Q: What surface does this antibody Fv cover on its target, a bacteriocin immunity protein from Lactobacillaceae?

The target: MDHGHKDLSTISTLISELPKTKKFKEESDFKALYLYLKNELQGDYIPVIINNMAKKISSYLMTHNYSAPKELLDLQKELLKLNTKQNSLRHLPFLFNIY

The starting design: VH: QVQLVQSGAEVKKPGASVKVSCKASGYTFTDYVINWMRQAPGQGLEWMGWIIPQNGKAKYADKFQGRVTFTLDTSISTAYMELSRLRSDDTAVYYCARMDILDLYLDYWGQGTLVTVSS VL: DVVMTQSPLSLPVTLGQPASISCRSSQSLLDSNGKTILHWYLQKPGQSPQLLIYKVSNRASGVPDRFSGSGSGTDFTLKISRVEAEDVGVYYCMQAPGGTMTFGQGTKLEIK

Backbone model:
Amino acid sequence: MDHGHKDLSTISTLISELPKTKKFKEESDFKALYLYLKNELQGDYIPVIINNMAKKISSYLMTHNYSAPKELLDLQKELLKLNTKQNSLRHLPFLFNIY
Amino acid sequence: QVQLVQSGAEVKKPGASVKVSCKASGYTFTDYVINWMRQAPGQGLEWMGWIIPQNGKAKYADKFQGRVTFTLDTSISTAYMELSRLRSDDTAVYYCARMDILDLYLDYWGQGTLVTVSS
Amino acid sequence: DVVMTQSPLSLPVTLGQPASISCRSSQSLLDSNGKTILHWYLQKPGQSPQLLIYKVSNRASGVPDRFSGSGSGTDFTLKISRVEAEDVGVYYCMQAPGGTMTFGQGTKLEIK
């Protein structure tokens, strides 16, 4: 529980850096990505939040030739790290259907 | 269970177009990417491109750029591949496959659609 | 563009013997997040391809533990510890980083 809140606090901080980027000011797809990520933070189930954010960022990168500000790449790195931790716990019976 | 069901075999003349459908079921269509591959008789797998149901964006392999178009009907969880100006060397089995968007592996494949181009 | 080169292209094997298939990429497949997007597929005769190994060494669901993958950078290997009749088919490696996908030429495994 407390670790989950710290994980979301870290993610929230990284998301808050996205509006400071030049890309945020110039590209409607990037603004739409930010709004999606911010809204996803309102969810209640942390593993789903992490997975949904990671998927959305991957979709954005695929459609923009993997060109993105450092702030987004840093966020992606953190989300992938947390998502790997969640996948490692998948082998436990009570967690096998989380994702 | 997860399933990708493709439209049936087609016989076409050179210069025509073909449209192959791929209906997905058993999962949230917008959570995965649809890839298209083909395989000429006796040959290896060739990637044609992908389309992202989440946003409708597509990428085409250079070889097919300008001749292939991917489309979607998300209301029926279906992807389409249309190949135009067909040539005899376009004779192949065409596959759709679902791609994990995080790790980019193709975990479920359609049964394949044979397209034969002959005069 | 990344070129994927498999060897051998034809692999006759005696039942019960090990098999090894090599896949080499023209550039490193290690991404900035420490992931290596290199996958293996098996296409049995008359069937669609099926995922066998993902991310170098992870077996897909239902894949027997006689299949293993290894490698890093540009050099990757698929091993079958003891070949069974149902392992006959064409094995493909595939890379996907950078938004394009590239298959190797395929390795046809046959029982001799």
């Amino acid at each position: 529980m407390d670790h989950g809140h710290k994980d979301l606090s870290t993610i929230s901080t990284l998301i808050s850096e996205l509006p400071k980027t030049k890309k945020f000011k110039e590209e409607s797809d990037f603004k739409a990505l930010y709004l999606y990520l911010k809204n996803e933070l309102q969810g209640d189930y942390i593993p789903v939040i992490i997975n949904n954010m990671a998927k959305k960022i991957s979709s954005y990168l695929m459609t923009h030739n993997y060109s993105a500000p450092k702030e987004l790449l840093d966020l992606q790195k953190e989300l992938l790290k947390l998502n790997t931790k969640q996948n490692s716990l998948r082998h436990l019976p009570f967690l096998f259907n989380i994702y | 269970q997860v399933q990708l069901v493709q439209s049936g075999a087609e016989v076409k003349k050179p210069g025509a177009s073909v449209k192959v459908s791929c209906k997905a079921s058993g999962y949230t269509f917008t959570d995965y990417v649809i890839n298209w591959m083909r395989q000429a008789p006796g040959q290896g797998l060739e990637w044609m491109g992908w389309i992202i149901p989440q946003n409708g964006k597509a990428k085409y392999a250079d070889k097919f750029q300008g001749r292939v178009t991917f489309t979607l009907d998300t209301s029926i969880s279906t992807a389409y591949m249309e190949l135009s100006r067909l040539r005899s060397d376009d004779t192949a089995v065409y596959y759709c496959a679902r791609m994990d968007i995080l790790d980019l592996y193709l975990d479920y494949w359609g049964q394949g659609t044979l397209v034969t181009v002959s005069s | 563009d990344v070129v994927m080169t498999q060897s051998p292209l034809s692999l006759p094997v005696t039942l019960g013997q090990p098999a090894s298939i090599s896949c080499r990429s023209s550039q490193s497949l290690l991404d900035s997040n420490g992931k290596t997007i290199l996958h293996w597929y098996l296409q049995k005769p008359g069937q669609s391809p099926q995922l066998l190994i993902y991310k170098v060494s992870n077996r897909a669901s239902g894949v027997p533990d006689r299949f293993s993958g290894s490698g890093s950078g540009t050099d990757f290997t698929l091993k079958i510890s003891r070949v069974e009749a149902e392992d006959v088919g064409v094995y493909y490696c595939m890379q996907a980083p950078g938004g394009t996908m590239t298959f190797g030429q395929g390795t046809k495994l046959e029982i001799k």

A: It covers a mostly helical face. Numbering runs sequentially along each chain. The heavy chain lies across the target helix bearing Lys55, Ser58, Ser59, Met62 and Thr63. Heavy Val33, Trp50, Ile52 and Met99 gather around target Met62, while heavy Asp31 and Lys57 form salt bridges with target Lys55 and Asp29, respectively. Light Asn33 reaches target Leu80. All structures and binding outcomes here are computed predictions, not measurements.

Q: What happens with heavy Ile101Pro and light Ser32Asn?

A: Predicted binding is far weaker. Heavy Ile101 rests against target Lys55 and Ser59 and makes a backbone hydrogen bond to Ser58, while light Ser32 only grazes target Lys77. The mutant cannot be placed reliably. Proline restricts the backbone and lacks an amide hydrogen, so it may distort heavy CDR3, though neither edit is isolated. The start remains the working design.

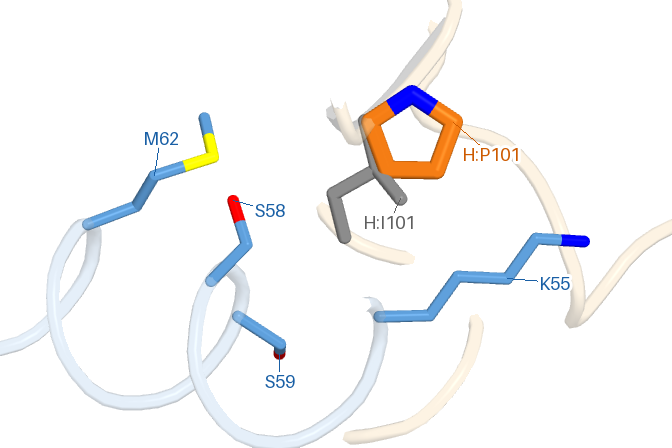
Heavy Ile101Pro overlaid on the earlier pose, with the old side chain gray, the new one orange, and target Lys55, Ser58, Ser59 and Met62 blue. Throughout, dashed lines are the polar contacts of just the one model drawn; the description keeps to bonds found in a majority of the models.

Q: And heavy Ile101Leu?

A: The modelled interface improves, and this becomes the working design. Leucine keeps the contacts with target Lys55 and Ser59 and the backbone bond to Ser58. The contacts alone don't explain the gain; moving the side chain's branch away from the backbone may ease the fit.

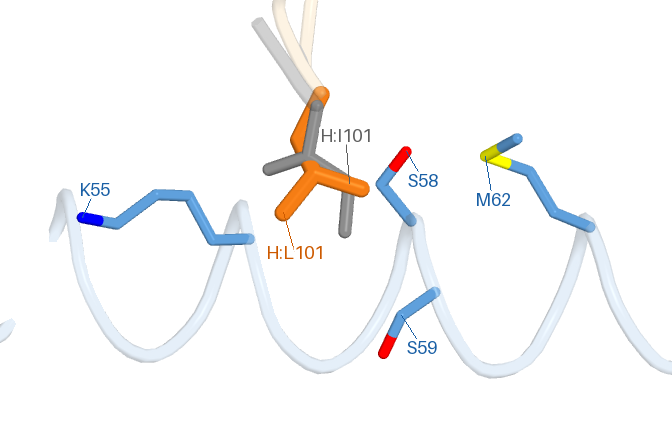
Heavy Ile101Leu beside target Lys55, Ser58, Ser59 and Met62.

Q: What about heavy Asp31Tyr with heavy Leu101Ile?

A: This mutant is expected to be a much weaker binder, and its placement is uncertain. Tyrosine lacks the charge that pairs heavy Asp31 with target Lys55. Returning to isoleucine undoes the previous gain, but the start docks with isoleucine there, so losing the salt bridge probably adds to the damage.

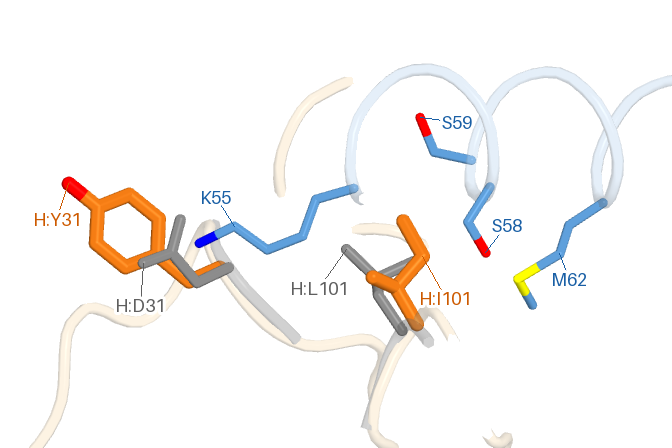
Heavy Asp31Tyr and Leu101Ile overlaid on the earlier pose, near target Lys55, Ser58, Ser59 and Met62.

Q: How do heavy Leu106Phe and light Ser32Pro fare?

A: Predicted affinity is about the same, so neither is kept. Heavy position 106 has no stable target contact with either side chain. Light position 32 trades a faint touch on target Lys77 for one on Leu73, and heavy Leu101 moves its packing from target Ser59 to Ser58. Both edited sites seem peripheral.

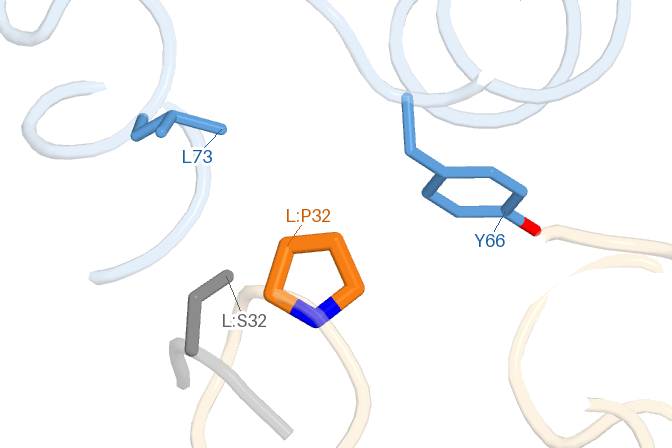
Light Ser32Pro with target Tyr66 and Leu73.

Q: What do heavy Trp50Phe and heavy Lys57Pro do?

A: The modelled interface deteriorates sharply. The smaller ring at heavy position 50 still meets target Met62 but no longer reaches Thr63. Proline retains lysine's contact with target Thr63 but loses the salt bridge to Asp29. The binder shifts: heavy Lys59 gains a hydrogen bond to target Asn65, but heavy Ile52 leaves target Met62 and heavy Gln54 loses its bond to target Ser59. Either edit could be unsettling heavy CDR2.

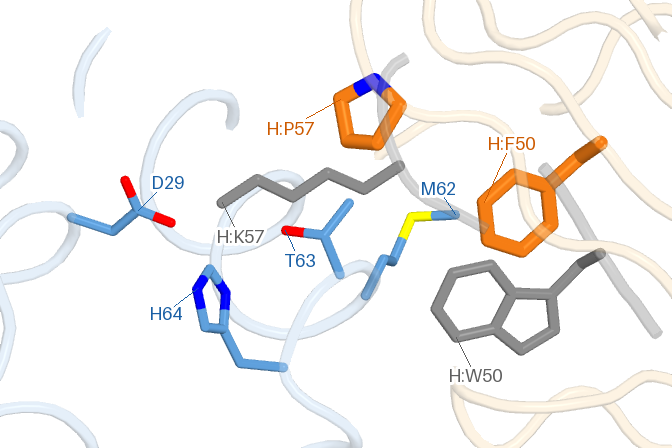
Heavy Trp50Phe and Lys57Pro with target Asp29, Met62, Thr63 and His64.

Q: And heavy Leu101Trp together with light Asn33Leu?

A: Predicted affinity is far lower, and no dependable pose emerges. Tryptophan may be too bulky for leucine's place against target Lys55 and Ser59. In the working design, light Asn33 touches target Leu80 and hydrogen-bonds to Gln76, a bond that a leucine side chain cannot make. The two effects cannot be separated.

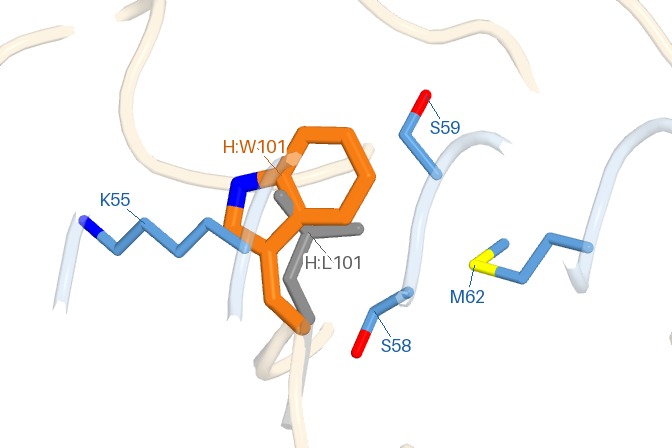
Heavy Leu101Trp with target Lys55, Ser58, Ser59 and Met62.

Q: What comes of heavy Lys57Arg?

A: Predicted binding is essentially unchanged. Arginine, also long and positive, preserves both the salt bridge to target Asp29 and the contact with Thr63. The working design keeps lysine.

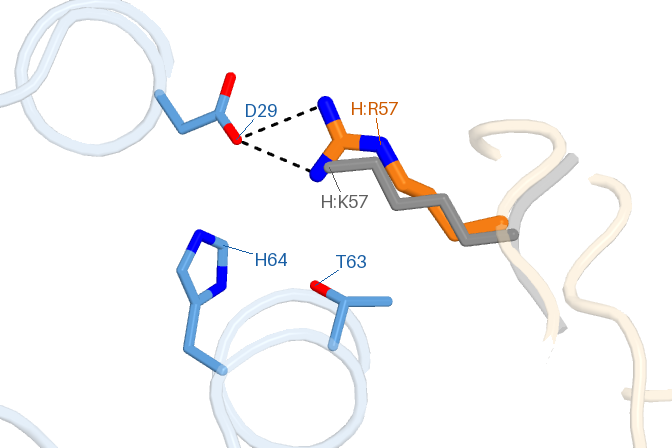
Heavy Lys57Arg with target Asp29, Thr63 and His64.

Q: What about light Pro97Val and light Gly99Ala?

A: The pair is predicted to improve binding, and both join the working design. Light Gly99 only brushes target Tyr66, whereas alanine settles against both Tyr66 and Met62 as the pose adjusts. Its methyl group plausibly extends the hydrophobic cover over that patch. Light position 97 makes no lasting contact before or after, but removing proline could reshape light CDR3, so neither edit earns sole credit.

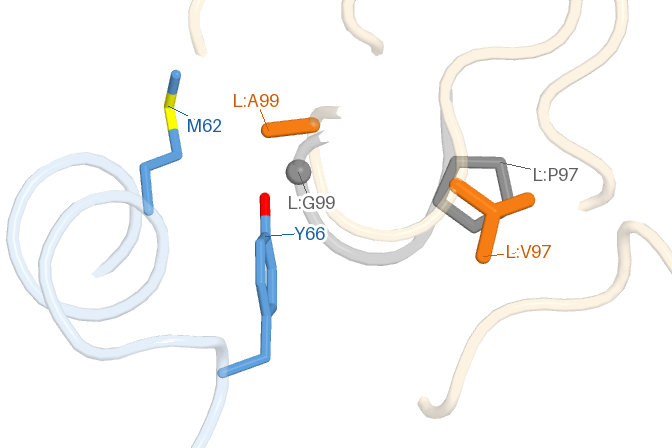
Light Pro97Val and Gly99Ala with target Met62 and Tyr66.

Q: How does light Asp31Gln fare?

A: It is expected to be a weaker binder, so aspartate stays. The aspartate has no consistent target contact, while glutamine reaches target Tyr66. The binder also moves, with heavy Met99 gaining contact with target Met62 and heavy Leu101 losing target Ser59. The rearrangement may cost more than the new contacts supply.

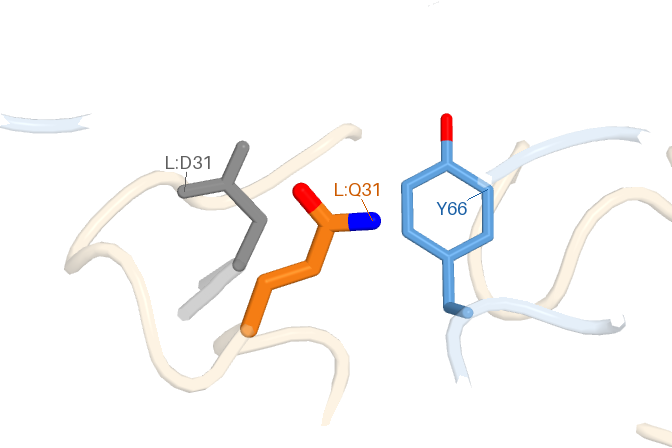
Light Asp31Gln beside target Tyr66.

Q: And heavy Lys57Arg combined with heavy Leu101Thr?

A: Predicted binding is much weaker, with no trustworthy placement. Beforehand, heavy Lys57 lies against target Thr63, and heavy Leu101 against target Lys55 and Ser59. Since arginine alone is neutral in an earlier design, threonine is the likelier cause, perhaps being too short and polar to replace leucine's packing.

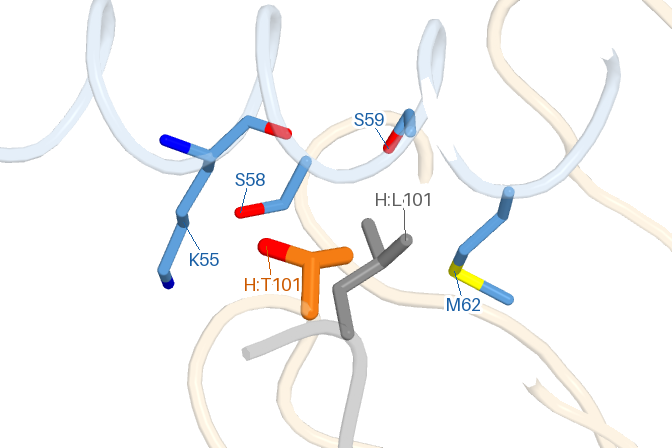
Heavy Leu101Thr with target Lys55, Ser58, Ser59 and Met62.

Q: What follows from heavy Ile52Gln and heavy Leu102Lys?

A: They are predicted to impair binding severely. Heavy Ile52 covers target Ser59 and Met62, and heavy Leu102 covers target Ala54 and Lys55. The mutant's own contacts are uncertain, but both edits put polar groups where hydrocarbon sits, and the new lysine could repel target Lys55.

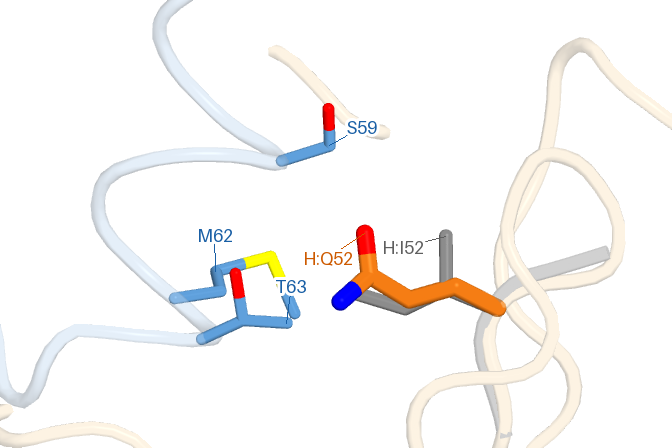
Heavy Ile52Gln overlaid on the earlier pose, near target Ser59, Met62 and Thr63.

Q: What about heavy Asp31Arg with heavy Ile52Trp?

A: Predicted affinity is much lower, and the mutant finds no convincing position. Arginine reverses the charge facing target Lys55, and tryptophan may crowd isoleucine's spot beside target Ser59 and Met62. Either could be responsible.

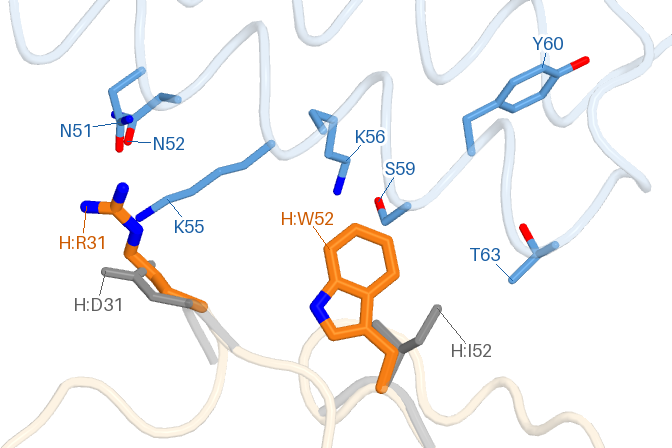
Heavy Asp31Arg and Ile52Trp overlaid on the earlier pose, with target residues including Lys55, Lys56, Ser59 and Thr63.

Q: And heavy Leu101Lys?

A: The modelled interface deteriorates greatly. Leucine's contacts with target Lys55, Ser58 and Ser59 give way to an unresolved pose. This single edit shows how sensitive the position is, presumably because a positive charge is poorly accommodated against the helix beside target Lys55.

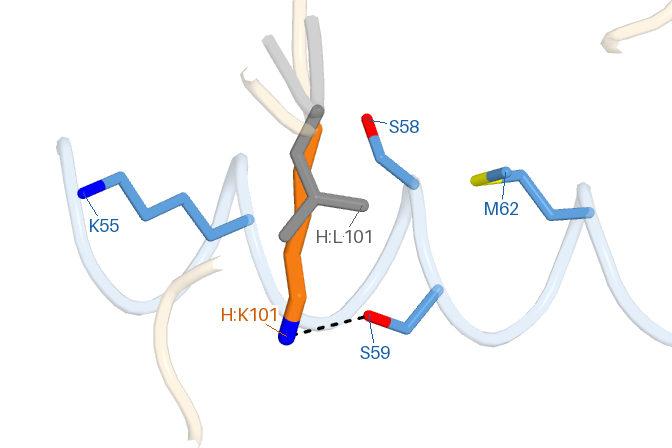
Heavy Leu101Lys with target Lys55, Ser58, Ser59 and Met62.

Q: What do heavy Gln54Glu and light Lys35Glu do?

A: Predicted binding is stronger, and the working design takes both. Heavy Glu54 keeps glutamine's hydrogen bond to target Ser59 and adds a salt bridge to Lys56, while heavy Asn55 regains a hydrogen bond to target Ser59. Light position 35 goes from skimming target Leu80 to having no stable contact. The salt bridge is the most visible explanation, though both edits make the binder more negative, which may suit this lysine-rich face.

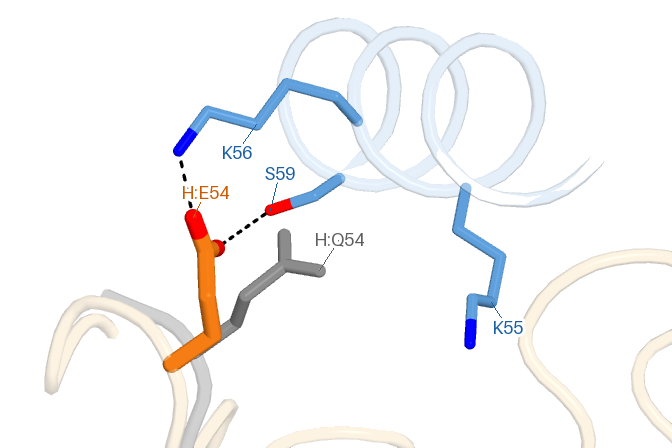
Heavy Gln54Glu with target Lys55, Lys56 and Ser59.

Q: How about heavy Val33Glu and light Asn33Ser?

A: This is expected to be a far weaker binder, and it cannot be positioned with confidence. Heavy Val33 sits against target Met62, an unlikely partner for a charged glutamate. Serine may also be too short to reach target Gln76 and Leu80 as light Asn33 does. Each edit's share is unknown.

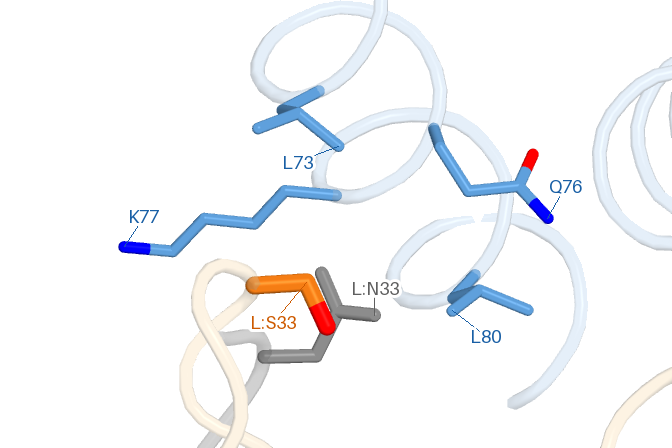
Light Asn33Ser with target Leu73, Gln76, Lys77 and Leu80.

Q: What happens with light Ala96Ser?

A: The modelled interface holds about level. Neither side chain steadily engages the target, so the added hydroxyl seems to have little to offer. Alanine stays.

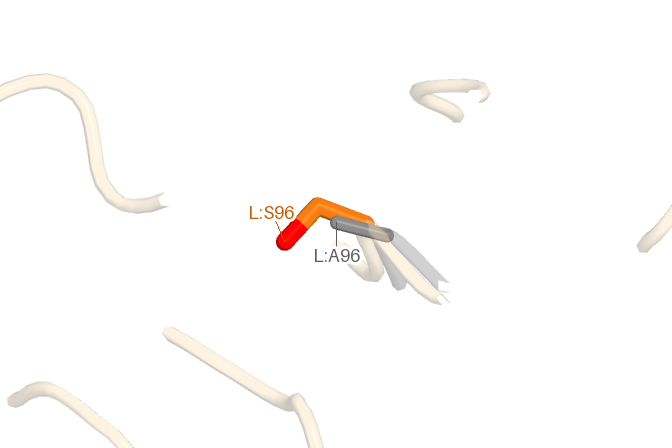
Light Ala96Ser, with no target residue close enough to be drawn.

Q: And heavy Leu102Ile with light Asn33Asp?

A: Predicted affinity is far lower. Isoleucine retains leucine's contacts with target Ala54, Lys55 and Leu80. Light Asp33, however, loses asparagine's hydrogen bond to target Gln76 and its contact with Leu80, lying against Lys77 instead. That points toward the light edit, which removes a hydrogen bond donor, although isoleucine's different shape may also matter.

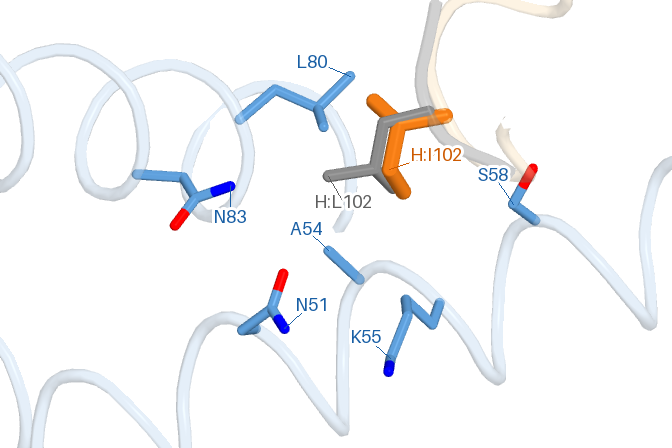
Heavy Leu102Ile with target residues including Ala54, Lys55 and Leu80.

Q: What does heavy Leu102Gln do?

A: It is predicted to impair binding greatly. Glutamine keeps only target Leu80, giving up Ala54 and Lys55. The losses spread to heavy Asn55's bond with target Ser59, heavy Leu101's backbone bond with target Ser58, and light Asn33's contact with target Leu80. Leucine's nonpolar packing appears to steady the wider interface.

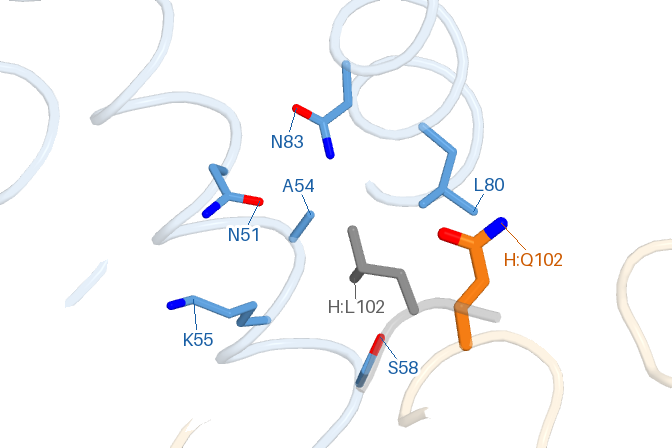
Heavy Leu102Gln with target residues including Ala54, Lys55, Ser58 and Leu80.

Q: Which design comes out best overall?

A: The working design carrying heavy Ile101Leu and Gln54Glu with light Pro97Val, Gly99Ala and Lys35Glu. Its predicted binding is far stronger than the start's, and its interface is modelled with confidence.

Its sequence: VH: QVQLVQSGAEVKKPGASVKVSCKASGYTFTDYVINWMRQAPGQGLEWMGWIIPENGKAKYADKFQGRVTFTLDTSISTAYMELSRLRSDDTAVYYCARMDLLDLYLDYWGQGTLVTVSS VL: DVVMTQSPLSLPVTLGQPASISCRSSQSLLDSNGETILHWYLQKPGQSPQLLIYKVSNRASGVPDRFSGSGSGTDFTLKISRVEAEDVGVYYCMQAVGATMTFGQGTKLEIK

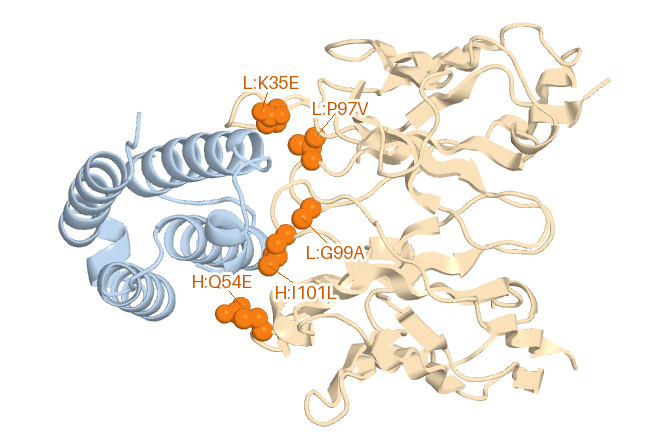
The whole final complex, with the target pale blue, the binder pale orange and the side chains that differ from the start as orange spheres.

Q: So what does this target want from a binder?

A: The predictions favor leucines at heavy 101 and 102 against the target helix from Ala54 to Ser59, with the backbone bond to Ser58 intact. They favor nonpolar cover for target Met62 from heavy Val33, Trp50 and Ile52 and light Ala99, which also meets target Tyr66.

Around that core, they favor matched charges: acidic residues at heavy 31 and 54 for target Lys55 and Lys56, and lysine or arginine at heavy 57 for target Asp29. Heavy Asn55 and light Asn33 supply hydrogen bonds to target Ser59 and Gln76, respectively.

The clearest things to avoid are lysine at heavy 101, glutamine at heavy 102 and, less severely, glutamine at light 31. Paired edits also argue, less certainly, against proline at heavy 57 or 101, tryptophan at heavy 52 or 101, polar replacements around target Met62, and giving up heavy Asp31 or light Asn33.